The target is a Nudix hydrolase domain-containing protein from Pseudomonadota.

Target sequence: MSVDKACPVVLRRREILEILAFEHPLAGLQLVKGSVEPGEPTDVAAARELFEEAGIQGTAVRALGTWRAPATGHLWAFHECHVAQPLPETWVHHAEDDGGHEFRFFWHPLMSEPGAAWHQLFKDALGFIRLSLATPD

Starting minibinder: SLAERRRAMREARKNVSPAQKQRYRDAVAQVRRDRERLPLAEGYRRGRRLIRDLEKDPGLRPYASRLARFVDHMFA

In silico complex, binder last:
């Protein structure tokens, strides 16, 4: 069974547990995610996508499982990633999609219900992540 | 490295004609319309067709890669 997408899960704890997310100006709120390359381990793909989409270097430290996205049928692998350097409360990363759209990164309280601004696939993905972190495999 | 490959694709995009760039812009506009009108799965399939069409022109491969990232953000 081949994995289609890798999703790096970057967490931090302030007063509550938060997950790194971003706003796409056209598609709404999302997590970092991208296609696994042929022959590429999914933990490597997660760290690579974190660098490409967010501009930060991280290391995958825990597999959180796989999930089949209902809308597309794609299989996603989730990996918790640690980042050695401190990260800002928010920043902008200039992405190459659509001629250089700017992705605005922010921290979402992990247990908060995702509102209507969230891309639907990522509302579902957040549900899986919450379940995975609550029930260690 | 992947960063080096990204730079190379950026440089290749600088050498395409205005007509080729317009084909890319037309594809982007179609993906945006489809995002408004179609279920995610159908929009993804149509977006993939647009990507394959751009890939038929080797000079547009960097733009096809850019479109693939956009289609993924919109639908997948």
């Amino acid at each position: 069974m081949s994995v289609d997408k890798a999703c790096p899960v970057v967490l931090r704890r302030r007063e509550i547990l938060e997950i790194l997310a971003f706003e796409h100006p056209l598609a709404g709120l999302q997590l970092v995610k991208g296609s696994v390359e042929p022959g590429e381990p999914t933990d490597v793909a997660a760290a690579r996508e974190l660098f490409e989409e967010a501009g930060i270097q991280g290391t995958a430290v825990r597999a959180l499982g796989t999930w089949r996205a209902p809308a597309t049928g794609h299989l996603w692998a989730f990996h918790e990633c640690h980042v050695a350097q401190p990260l800002p409360e928010t920043w902008v990363h200039h992405a190459e999609d659509d001629g250089g759209h700017e992705f605005r990164f922010f921290w979402h309280p992990l247990m908060s219900e995702p509102g209507a601004a969230w891309h639907q696939l990522f509302k579902d993905a957040l549900g899986f992540i919450r379940l995975s972190l609550a029930t260690p495999d | 490295s992947l960063a080096e490959r990204r730079r190379a694709m950026r440089e290749a995009r600088k050498n395409v004609s205005p007509a080729q760039k317009q084909r890319y812009r037309d594809a982007v506009a179609q993906v945006r319309r489809d995002r408004e009108r179609l279920p995610l799965a159908e929009g993804y399939r149509r977006g993939r067709r647009l990507i394959r069409d751009l890939e038929k022109d080797p000079g547009l491969r960097p733009y096809a890669s850019r479109l693939a990232r956009f289609v993924d953000h919109m639908f997948a």

Every structure and every effect on binding described here comes from computation, not experiment.

The first design is F70->Y/H73->W. Binder F70 rests against target L26 and D98; binder H73 sits among target H24, E53 and F103, hydrogen-bonding to E53 and, through the backbone, to Q30. Is this a tighter or a looser binder than the start?

Prediction: Much looser. Y70 loses D98, and W73 keeps its neighbors but loses the E53 hydrogen bond. That bond may matter, though either mutation could be responsible.

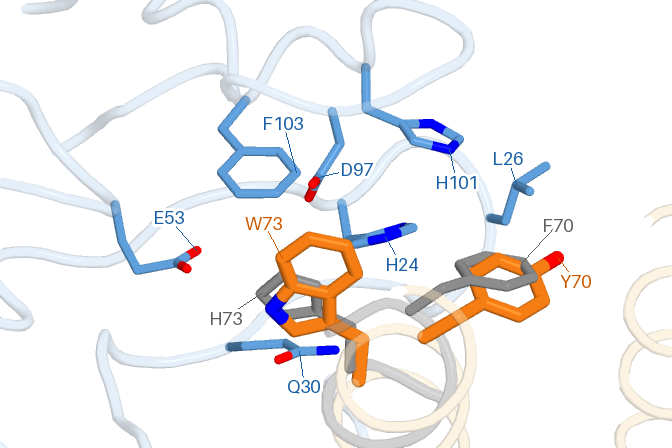
F70->Y/H73->W near target H24, L26, E53 and F103, with old side chains gray, new ones orange and target residues blue. Each close-up shows one of several predicted models, with close polar atoms joined by dashes; the text goes by what most predictions agree on, which may be fewer bonds.

Is binding enhanced by H73->T, which replaces the same histidine alone?

Prediction: No, greatly diminished. T73 still touches target H24 and gains a backbone hydrogen bond with H119, but loses Q30, E53 and F103. Threonine is probably too short to span this site.

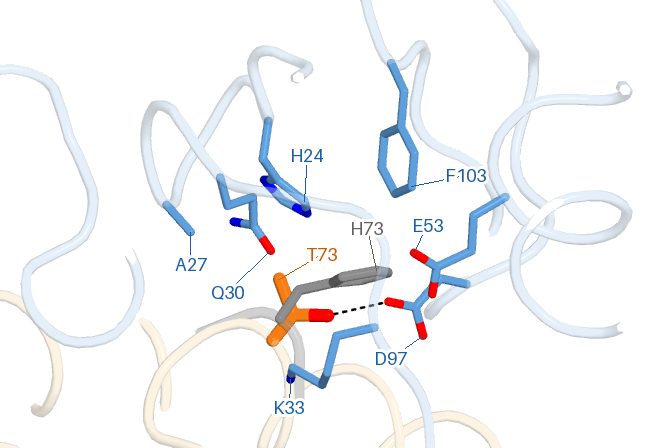
H73->T with target H24, Q30, E53 and F103.

Binder L40, in helix 3, nestles against target A71, H119 and L121. Does binding get worse or better with L40->K?

Prediction: Much worse, most likely. The binder can no longer be placed reliably, which suggests that this largely nonpolar patch resists a charge.

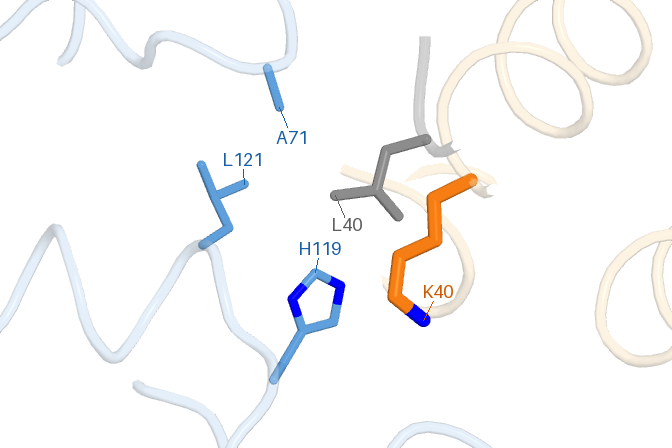
L40->K with target A71, H119 and L121.

Binder R13, in helix 1, has no lasting contact with the target. Is R13->K an improvement or a regression?

Prediction: Neither; it performs on par. Lysine keeps the charge and likewise forms no stable contact.

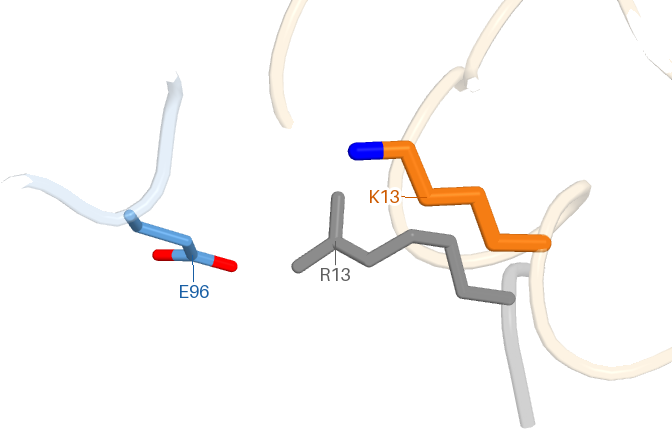
R13->K with target E96.

Binder A41 grazes target A71, while binder F75 brushes target T72, H119 and L121. If we introduce A41->R/F75->M, should we expect improvement?

Prediction: No, expect no meaningful change. R41 hydrogen-bonds to the backbone of target P70, and M75 brushes the same residues as before. Both positions seem peripheral, and neither mutation is kept.

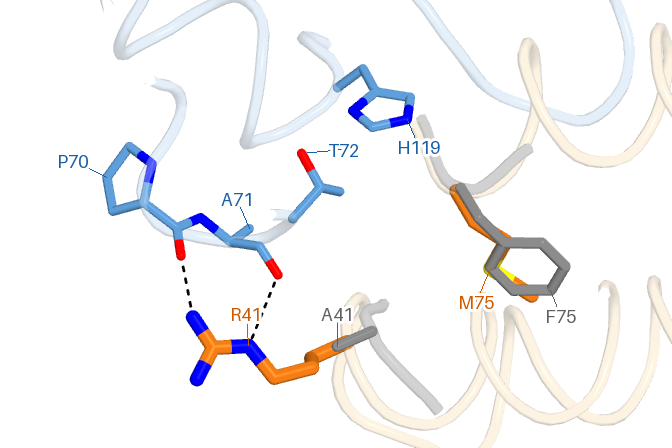
A41->R/F75->M with target P70, A71, T72 and H119.

Binder R6 forms a salt bridge with target E52, and binder Y44 leans on target H74. Is R6->T/Y44->K a tighter or a looser binder?

Prediction: Much looser. No dependable binding arrangement emerges. Threonine cannot form the salt bridge and lysine lacks the aromatic face; either loss might explain it.

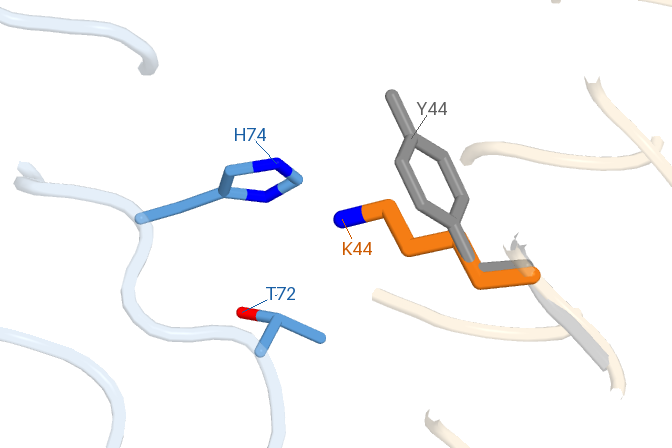
Y44->K, overlaid on the earlier design's pose, with target T72 and H74.

Binder R37, in helix 2, makes no sustained target contact. Is binding enhanced by R37->E?

Prediction: No, essentially unaltered. E37 also stays clear of the target, presumably why reversing the charge matters little.

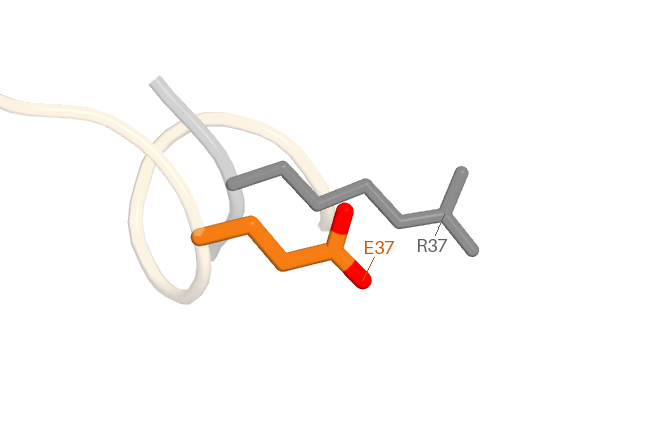
R37->E, with no target residue close enough to draw.

Binder R35 hydrogen-bonds to the backbone of target A27, and binder F75 lies at the interface's edge. Does binding get worse or better with R35->L/F75->Y?

Prediction: Much worse, most likely. The binder's placement becomes uncertain. Leucine's side chain cannot donate that hydrogen bond, although the tyrosine may also contribute.

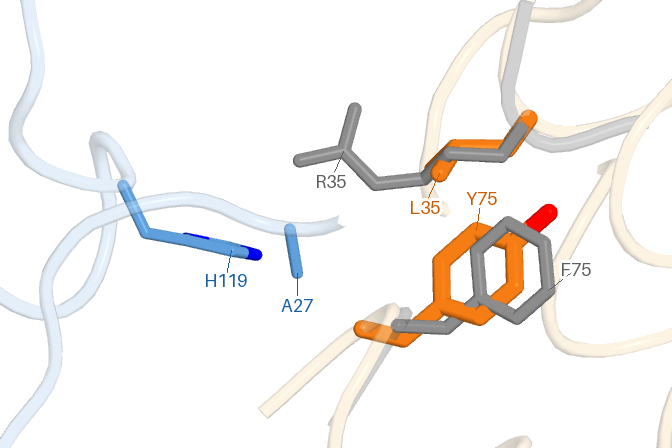
R35->L/F75->Y with target A27 and H119.

The binder's last residue, A76, shares a backbone hydrogen bond with target K33, whereas binder R13 has no steady partner. Is R13->H/A76->R an improvement or a regression?

Prediction: A large regression, with no credible docking. Arginine near target K5 and K33 might be repelled, but the mutations are not tested separately.

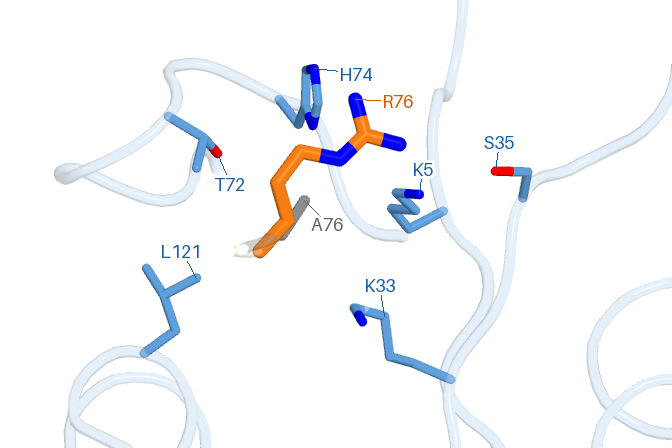
A76->R with target K5, K33, S35 and T72.

Binder M74, in helix 4, lies against target L26 and A27 and has a backbone hydrogen bond with H119. Should we expect M74->W to improve the binder?

Prediction: No, expect a steep decline. The complex loses its well-defined arrangement, perhaps because a broad, rigid ring cannot fit where flexible methionine does.

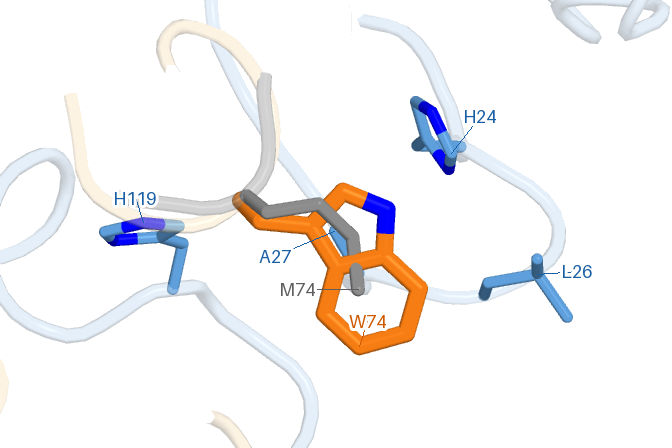
M74->W with target H24, L26, A27 and H119.

Binder Y24 skims target G99, and binder R35 bonds to target A27. Is Y24->K/R35->M a tighter or a looser binder?

Prediction: Much looser, without a trustworthy placement. Both designs that remove R35 fare badly, hinting that its hydrogen bond matters, but each carries another mutation.

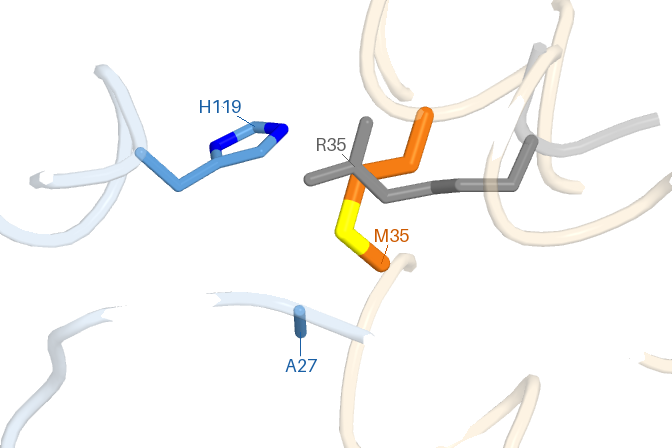
R35->M with target A27 and H119.

Binder F70 contacts target L26 and D98, and binder A76 bonds to target K33. Is binding enhanced by F70->H/A76->Y?

Prediction: No, diminished. Y76 keeps its bond and reaches target A71, T72, H119 and L121, but H70 leaves L26 and only grazes D98, G99 and H101. Binder L40 also loses target A71, and binder Y44 loses target H74. The new packing apparently does not repay these losses.

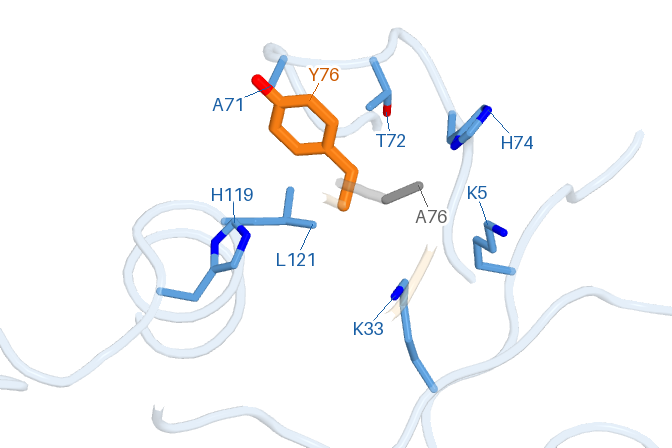
A76->Y with target K33, A71, T72, H119 and L121.

Binder R32 lies against target L26; binder D72 has a salt bridge with target K5 and a backbone hydrogen bond with K33. Does binding get worse or better with R32->D/D72->W?

Prediction: Much worse, most likely, and the binder finds no convincing position. Tryptophan cannot pair with K5, and aspartate is a poor partner for leucine, so either could be at fault.

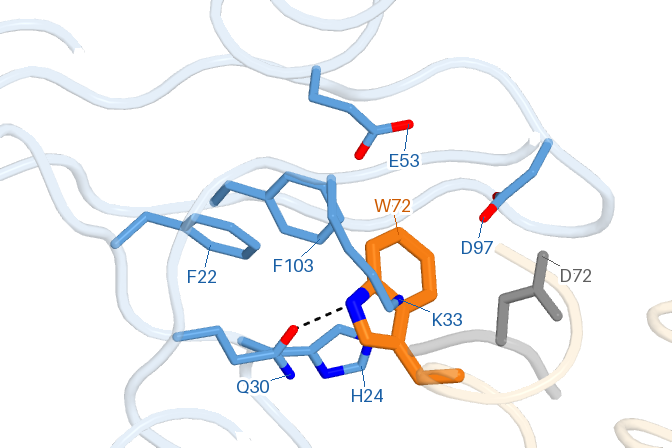
D72->W with target H24, Q30, K33 and E53.

Binder P39, in the loop before helix 3, has no regular target contact. Is P39->D an improvement or a regression?

Prediction: An improvement, making this the best design so far. D39 has no steady partner either, though binder R10 gains a salt bridge with target E96. Aspartate might stabilize the start of helix 3, but its contacts do not explain the gain.

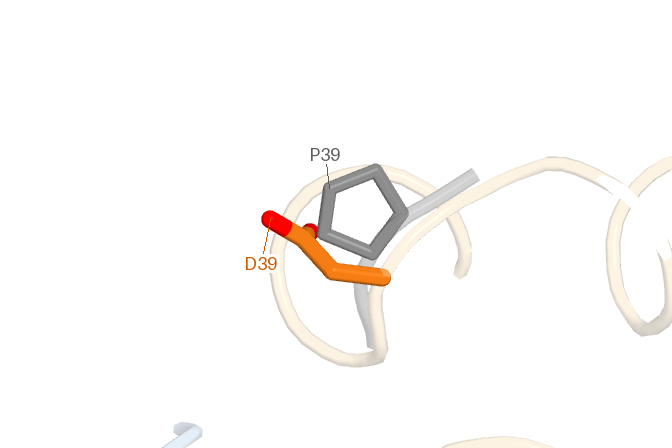
P39->D, with no target residue close enough to draw.

With D39 carried forward, we return to binder M74, beside target L26 and A27. Should we expect M74->R to improve the binder?

Prediction: No, expect a steep decline. As with tryptophan, the binding mode is unresolved. The site seems to need a side chain both slender and nonpolar.

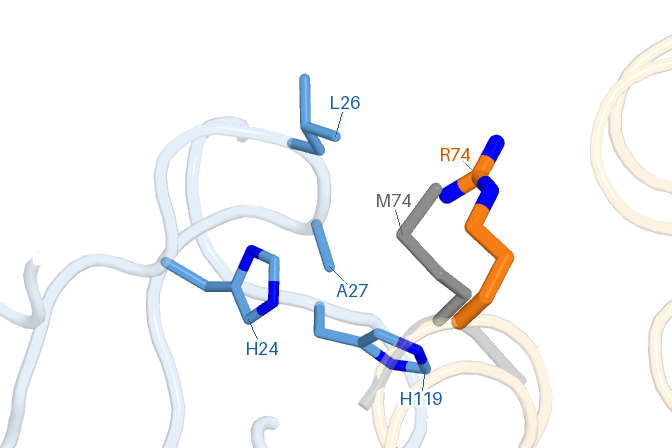
M74->R with target H24, L26, A27 and H119.

In the best design so far, binder H73 keeps its earlier partners and also hydrogen-bonds to target D98. Is H73->R a tighter or a looser binder?

Prediction: Much looser. R73 forms salt bridges with target E53 and D98 and a backbone hydrogen bond with H119, but loses Q30. Binder R10 and R66 also lose their bonds to target E96. Charge pairing apparently cannot replace histidine's combination of size and hydrogen-bond geometry.

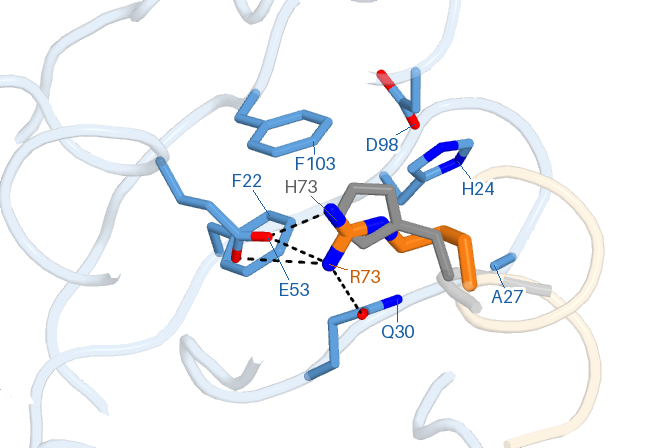
H73->R with target H24, Q30, E53, D98 and F103.

Binder R13 has no steady partner, and binder R32 touches target L26. Is binding enhanced by R13->E/R32->I?

Prediction: Yes, enhanced, and both mutations are kept. E13 makes no lasting contact, while I32 retains L26, plausibly a good match for a nonpolar side chain. Binder R5 and R6 gain salt bridges with target D97 and E96, respectively, while binder R10 and R66 lose their bonds to E96 and binder R69 its salt bridge with D97. Neither mutation can be credited alone.

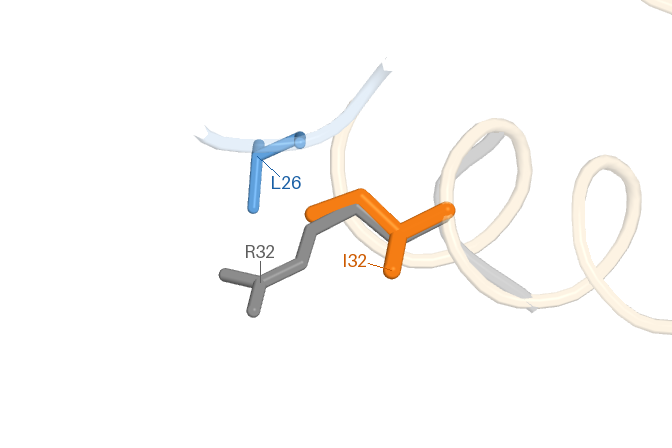
R32->I with target L26.

The best design overall carries R13->E/R32->I/P39->D. It is predicted to bind far better than the start, with a confidently modelled interface.

Final sequence: SLAERRRAMREAEKNVSPAQKQRYRDAVAQVIRDRERLDLAEGYRRGRRLIRDLEKDPGLRPYASRLARFVDHMFA

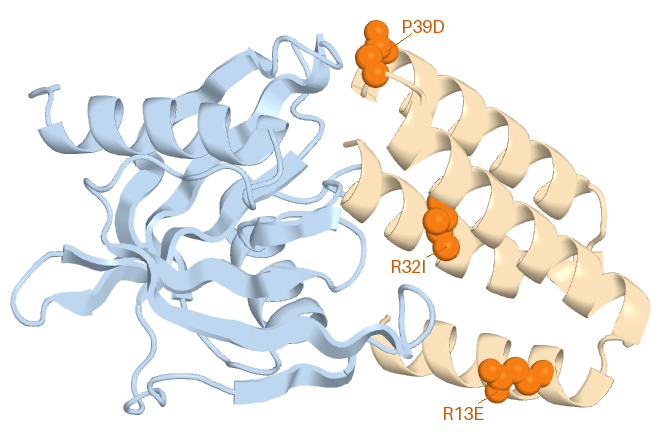
The final complex, with the target pale blue, the binder pale orange and side chains that differ from the start as orange spheres.

What, then, does this target want? The predictions favor histidine at binder position 73, between target H24 and F103 and hydrogen-bonded to E53 and D98. They favor nonpolar side chains at binder M74 and L40, the former against target L26 and A27, the latter against A71, H119 and L121.

Less certainly, since the evidence comes from paired mutations, they favor binder F70 and I32 against target L26, binder Y44 against target H74, binder R35 bonding to the backbone of target A27, and binder D72 pairing with target K5. In the final model, binder R5, R6 and R69 meet an acidic surface formed by target E49, E52, E53, E96 and D97. Away from direct contact, aspartate is favored at binder position 39.

The predictions argue against positive charge at binder positions 40 and 74, a bulky ring at 74, and replacing H73, even with a residue that offers new salt bridges.